Interviewer: What is the target, and where is the site?

Designer: It is a DUF1844 domain-containing protein from Elusimicrobiota, or possibly one domain of it. The site is mostly helical, with a loop near the C-terminus. Every structure and change in binding here comes from computation, not measurement.

Interviewer: The target sequence is: MAEEQKLDFDVYFFNLLMMFASAAWQQLGKTASPVDGKISKDIKGAQTTINMLLMLRDKTKGNLNKKEEEMLISTISDLQINFADEAAKPENKIEEKKEEHKHSKDCGCH

The binder is a nanobody that starts as: QVKLEESGGGSVQAGGSLRLSCAASGHTELPVYMGWFRQVPGKEREGVARINLYLGRTWYADSVRDRFTISQDNAKNTVYLQMNSLKLEDTAIYYCTLVEIKDIDKGRFDEVWGQGTQVTVSS

Folding the sequences together gives this model.
Amino acid sequence: MAEEQKLDFDVYFFNLLMMFASAAWQQLGKTASPVDGKISKDIKGAQTTINMLLMLRDKTKGNLNKKEEEMLISTISDLQINFADEAAKPENKIEEKKEEHKHSKDCGCH
Amino acid sequence: QVKLEESGGGSVQAGGSLRLSCAASGHTELPVYMGWFRQVPGKEREGVARINLYLGRTWYADSVRDRFTISQDNAKNTVYLQMNSLKLEDTAIYYCTLVEIKDIDKGRFDEVWGQGTQVTVSS
């Protein structure tokens, strides 16, 4: 019947992970805020949330089973890739404008 | 070293459908995404769709949203791109990609690319 309900991960760990992920997705502008229903971006906040997840990975090393470890790593990686995409957009960019292209073979390339 | 093998490309009339497949084989460290890019000769490559292999989260380019669907098999080493309601502008070389973690602490990833498969949509 529902034999797939054998959980091979801690439900509290999963819930905690999903709380961080949800906050990060909201900060990346991918979901609406539960407080006011608006979509907005907080790219610096997203970076902080991702750093908290990396801290969680460090603090839980050796104490996660395989499924839990995969869930954590996949969540962090998913957020990091999307963070990089959002941080590269002109409206979100805070990077310095100095480019060291003098030794580059691809002048005029990104 | 991981290898990507695409299949399912070909020619179809506008309004038709095609299904692309991409199988990953070989050694993969920590794969995160598989997906599809496309390129029209003389233009930049553009992302089409991608799927997180473990979480199942998908992403689609706006130009293909609601027409294309990405999915994966149970072993998470083959992804499919179902392309419906094909348009002339969908004509391109479609490349399978795989993203794997290089250094999670620094947010570094490697991309692996297939050889590409031609999709041609005619009127």

Numbering is sequential along each chain, with no antibody scheme. What does I104S do in the binder's CDR3?

Designer: The starting design has no reliable pose, so I104 has no contacts to name. Predicted affinity falls with serine. The variant cannot be placed reliably either, which leaves the cause open.

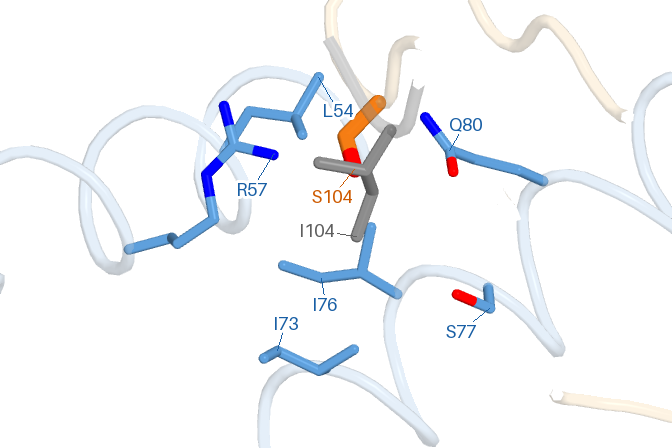
Binder I104S, with the old side chain gray, the new one orange, and target residues including I73, I76 and Q80 blue. Here and below, any dashes link polar atoms that lie close in one sampled model; some don't hold up in repeat predictions, and the text doesn't count them.

Interviewer: What about I101V together with D105W?

Designer: Both sit in CDR3, with no known partners in the starting design. Predicted affinity decreases. The pose remains uncertain, and neither substitution can be singled out.

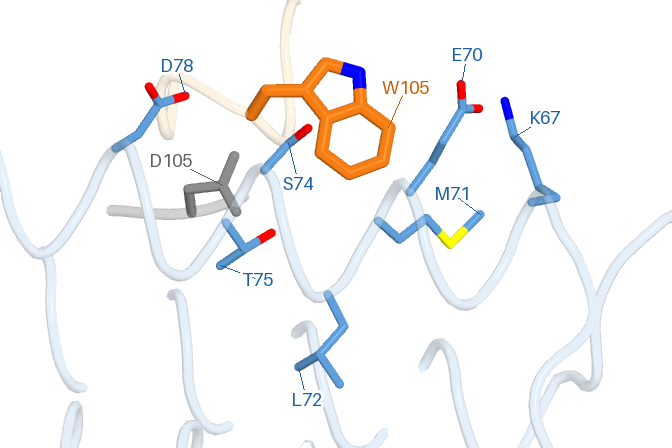
Binder D105W with target E70, M71 and S74, the old binder laid onto the new pose.

Interviewer: And F109T, in the same loop?

Designer: This trades an aromatic ring, whose contacts are undefined, for a small polar side chain. The result is a fall in predicted affinity, with no dependable structure to explain it.

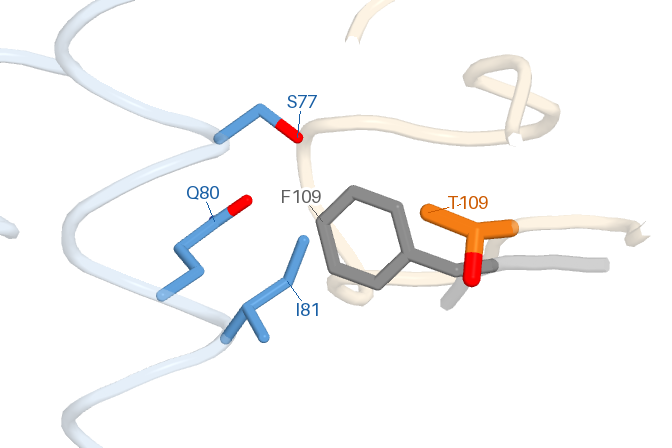
Binder F109T with target S77, Q80 and I81.

Interviewer: How does the binder take D105E?

Designer: The aspartate's partners are unknown, and glutamate keeps its charge while reaching one carbon further. Predicted affinity decreases, and the binder's placement stays unresolved.

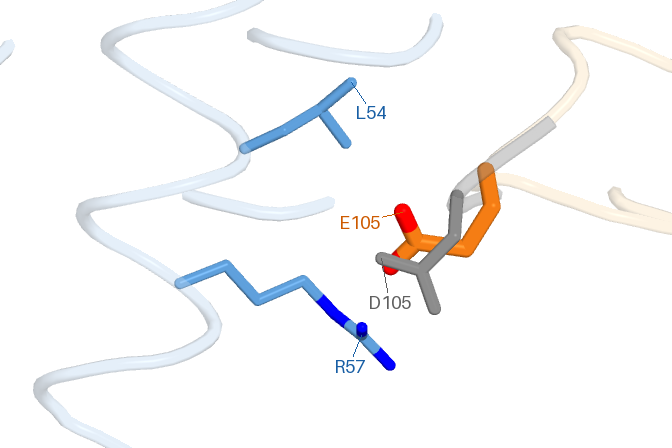
Binder D105E with target L54 and R57.

Interviewer: And D105Y?

Designer: The same aspartate gives way to an uncharged aromatic residue. Predicted affinity falls, again without interpretable contacts. The starting design is still the running best.

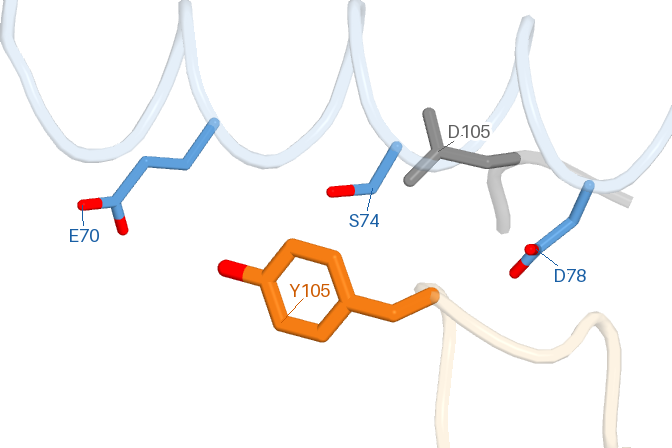
Binder D105Y with target E70, S74 and D78, the old binder laid onto the new pose.

Interviewer: What happens with Y54F in CDR2?

Designer: Binder Y54, which has no assignable contacts, loses only its hydroxyl. Predicted affinity rises, and this variant becomes the running best. A credible pose appears, with F54 resting against target E70, M71 and S74. The methionine and the carbon stretch of the glutamate may suit a nonpolar side chain, since burying a hydroxyl is costly unless it finds a partner.

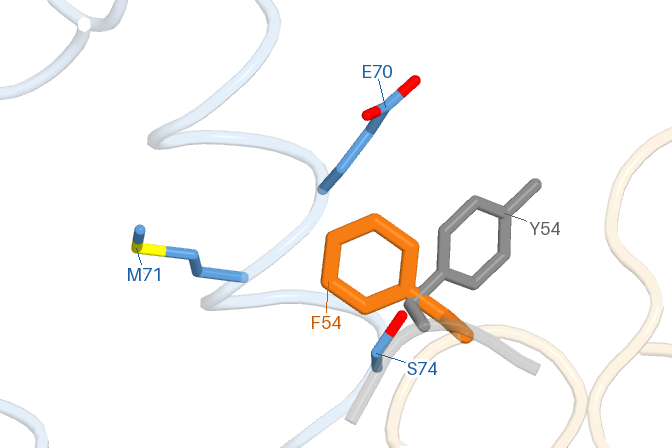
Binder Y54F with target E70, M71 and S74.

Interviewer: With F54 carried forward, what does N52Y do?

Designer: N52, also in CDR2, only grazes target S74 and D78. Predicted affinity falls sharply, and the binder no longer has a defined placement. There may be too little room for a ring: light contact does not necessarily mean spare space.

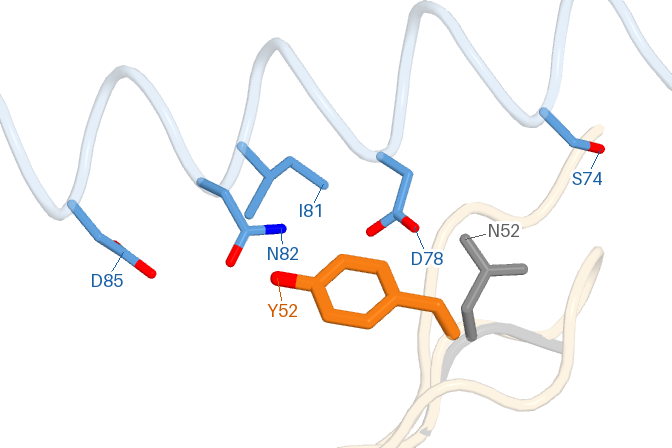
Binder N52Y laid onto the earlier pose, with target S74, D78 and N82.

Interviewer: How about V32T in CDR1?

Designer: Binder V32 lies against target S77 and I81. With threonine, predicted affinity decreases and the pose becomes uncertain. The two side chains are nearly the same shape, so the likely cost is putting a hydroxyl in place of a methyl beside the target's isoleucine.

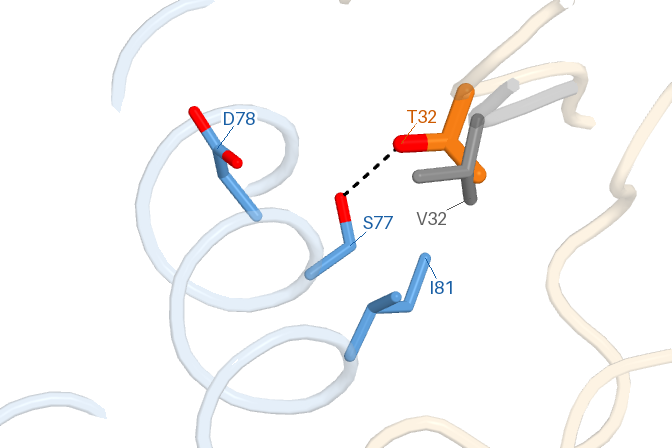
Binder V32T with target S77, D78 and I81.

Interviewer: What if the binder gets N52Y and I104L together?

Designer: N52 brushes target S74 and D78, while I104 nestles against target I73 and I76 and hydrogen-bonds through its backbone to Q80. There is a large decrease in predicted affinity, and no trustworthy pose. N52Y alone also causes a large fall, so it could account for this, and we learn little about the leucine.

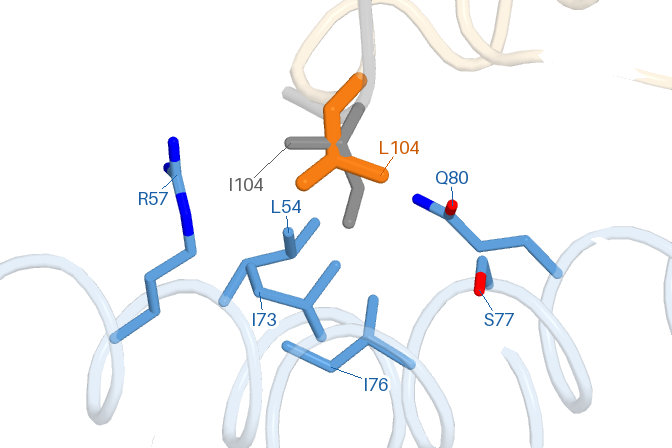
Binder I104L laid onto the earlier pose, with target I73, I76 and Q80.

Interviewer: And F109A?

Designer: In the running best, binder F109 covers target S77, Q80 and I81. Predicted affinity falls when it becomes alanine, and the variant cannot be placed with confidence. A methyl presumably cannot cover the stretch of helix that the ring does. That would also fit the earlier threonine result.

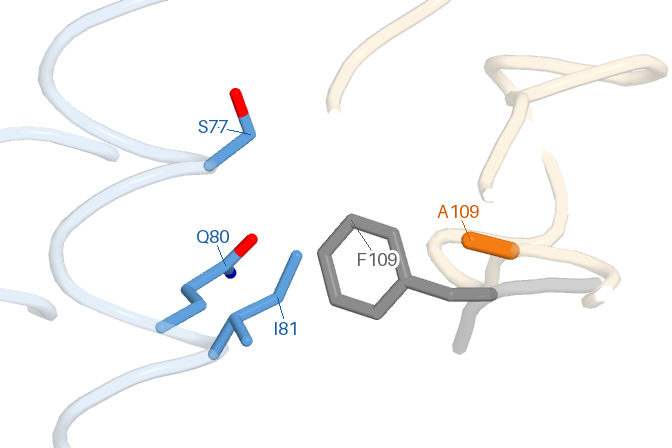
Binder F109A laid onto the earlier pose, with target S77, Q80 and I81.

Interviewer: What comes of pairing L55Y with I104L?

Designer: L55, in CDR2, sits against target S74 and D78. I104 still touches target I73 and I76, with its backbone bond to Q80. Predicted affinity increases greatly, and both substitutions join F54 in the running best.

Binder Y55 lies along target S74 and T75, hydrogen-bonding to T75 and to the backbone of M71. Binder L104 keeps the isoleucine's contacts and also reaches target L54 and S77. Elsewhere, binder N52 gains a hydrogen bond to target D78. Tyrosine may anchor CDR2 with its hydroxyl, and leucine's different branching may fit the nonpolar patch better, but neither is tested alone, so the credit cannot be divided.

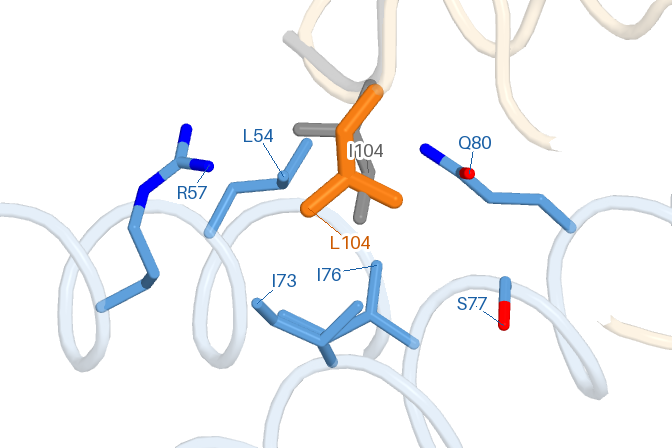
Binder I104L with target L54, I73, I76, S77 and Q80.

Interviewer: From there, what does G107P do in CDR3?

Designer: Binder G107 makes only glancing contact with target Q80. Predicted affinity falls steeply, and no clear pose remains. So slight a contact hardly explains that. Glycine allows backbone angles that proline forbids, so the loop may lose the shape that presents binder L104 and F109.

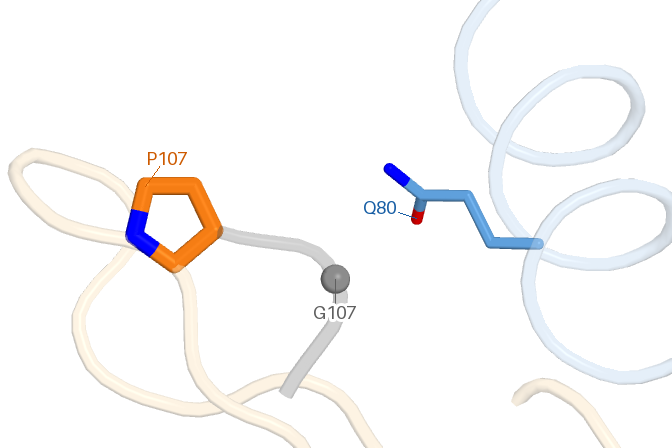
Binder G107P laid onto the earlier pose, with target Q80.

Interviewer: What about F54V?

Designer: Binder F54 rests on target E70, M71 and S74. With valine, predicted affinity increases, making this the running best. V54 touches the same residues, but the pose shifts. Binder N52 gains a hydrogen bond to target S74 and binder Y55 now presses against target M71, while binder R50 loses a salt bridge to target D85.

The order at this position is thus valine over phenylalanine over tyrosine, though the two steps occur in different backgrounds. A compact nonpolar residue may let its neighbours settle more snugly on the helix.

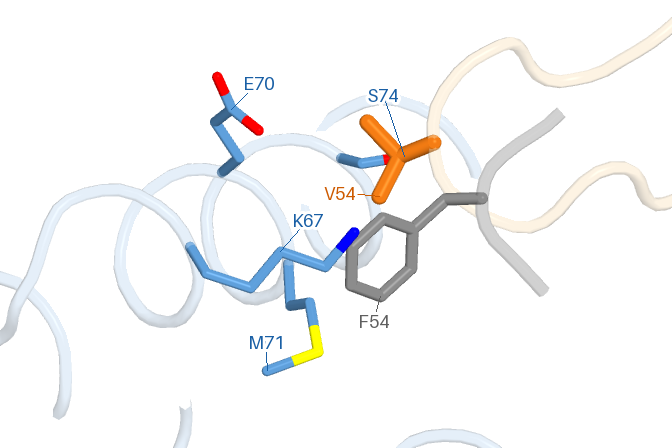
Binder F54V with target K67, E70, M71 and S74.

Interviewer: How does N52Y fare in this background?

Designer: Binder N52 now hydrogen-bonds to both target S74 and D78. Predicted affinity decreases by a wide margin, and the placement becomes unreliable. Tyrosine probably cannot reproduce the small amide's bonds. Since it is also costly before those bonds appear, bulk is the likelier common cause.

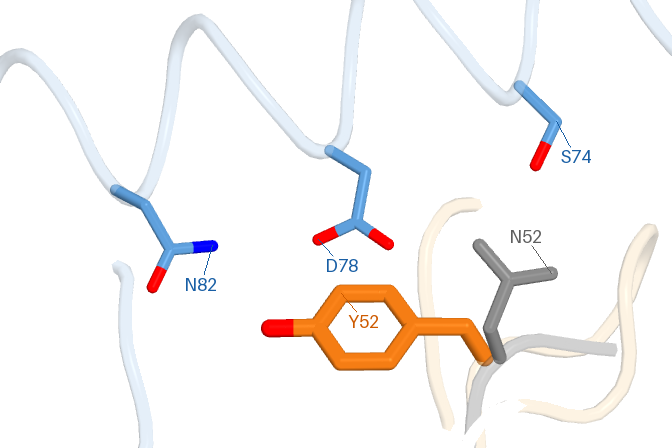
Binder N52Y laid onto the earlier pose, beside target S74, D78 and N82.

Interviewer: And Y33H in CDR1?

Designer: Binder Y33 hydrogen-bonds to target D78 and N82 and leans on D78 and I81. Histidine brings a large fall in predicted affinity. It keeps only the contact with I81. Although histidine can form hydrogen bonds, it is shorter and probably cannot reach the tyrosine's partners.

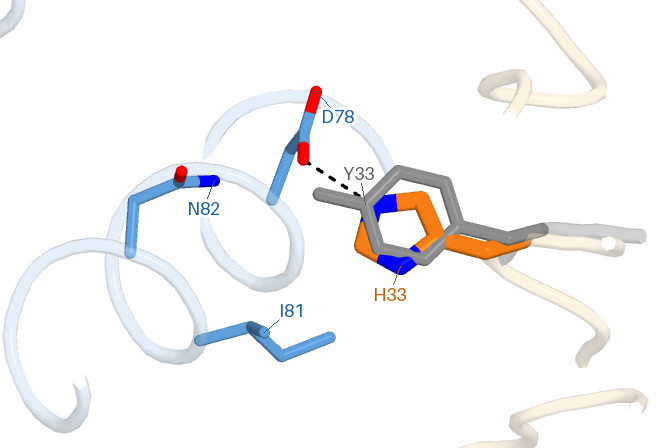
Binder Y33H with target D78, I81 and N82.

Interviewer: What happens with R50I plus D105W?

Designer: R50, in CDR2, skims target N82 and the loop residues C107, G108 and C109. Binder D105 forms a salt bridge with target R57, though it also lies near the like-charged D58. Predicted affinity decreases, so neither substitution is kept.

The binder takes a different pose, with I50 against target F9, F14 and M71, and W105 against target M52. Losing the salt bridge may contribute, but with two substitutions and a new pose the cause is unclear.

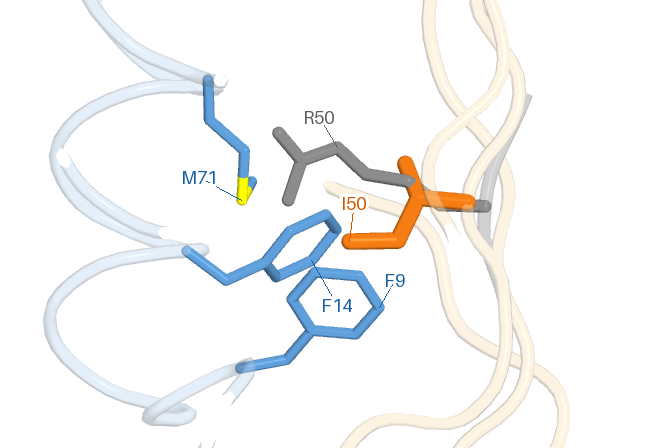
Binder R50I with target F9, F14 and M71, the old binder laid onto the new pose.

Interviewer: Which design is best overall?

Designer: The one carrying Y54V, L55Y and I104L relative to the start. Its predicted affinity is far higher than the starting design's, though confidence in the modelled interface is only moderate.

Its sequence is: QVKLEESGGGSVQAGGSLRLSCAASGHTELPVYMGWFRQVPGKEREGVARINLVYGRTWYADSVRDRFTISQDNAKNTVYLQMNSLKLEDTAIYYCTLVEIKDLDKGRFDEVWGQGTQVTVSS

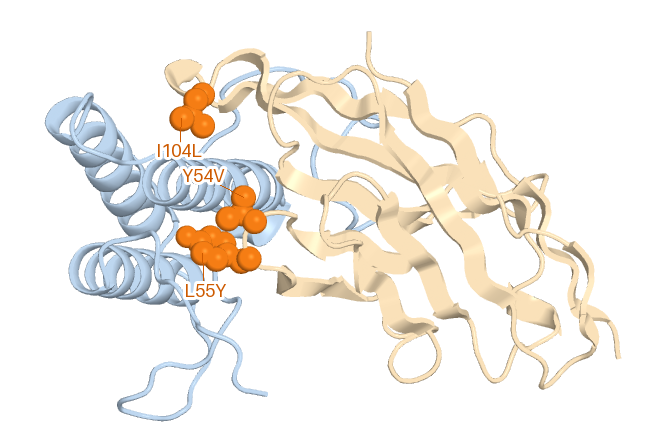
The final complex, with the target pale blue, the binder pale orange, and the side chains changed by Y54V, L55Y and I104L as orange spheres.

Interviewer: So what does this target want from a binder?

Designer: The predictions favor all three binder loops gathering on the target's helical stretch from E70 to N82. Target D78 is the polar hub, taking hydrogen bonds from binder Y33 and N52 and a salt bridge from the binder's own R57, which no variant tests. Binder position 33 appears to need tyrosine's reach, and position 52 a small polar side chain.

Around that hub they favor nonpolar contact: binder V32 and the ring of F109 against target S77 and I81, and a compact valine at binder position 54 beside target M71. Binder Y55 and L104 are favored as a pair, the first bonding to target M71 and T75, the second covering target L54, I73 and I76.

In the binder, they argue against tyrosine at 52, histidine at 33 and proline at 107 most strongly. They also disfavor the hydroxyl-bearing residues seen at 32, 54 and 104, and shrinking 109. Aspartate is worth keeping at 105, where it pairs with target R57 and no variant replacing it raises predicted affinity, though most of those comparisons lack a reliable pose.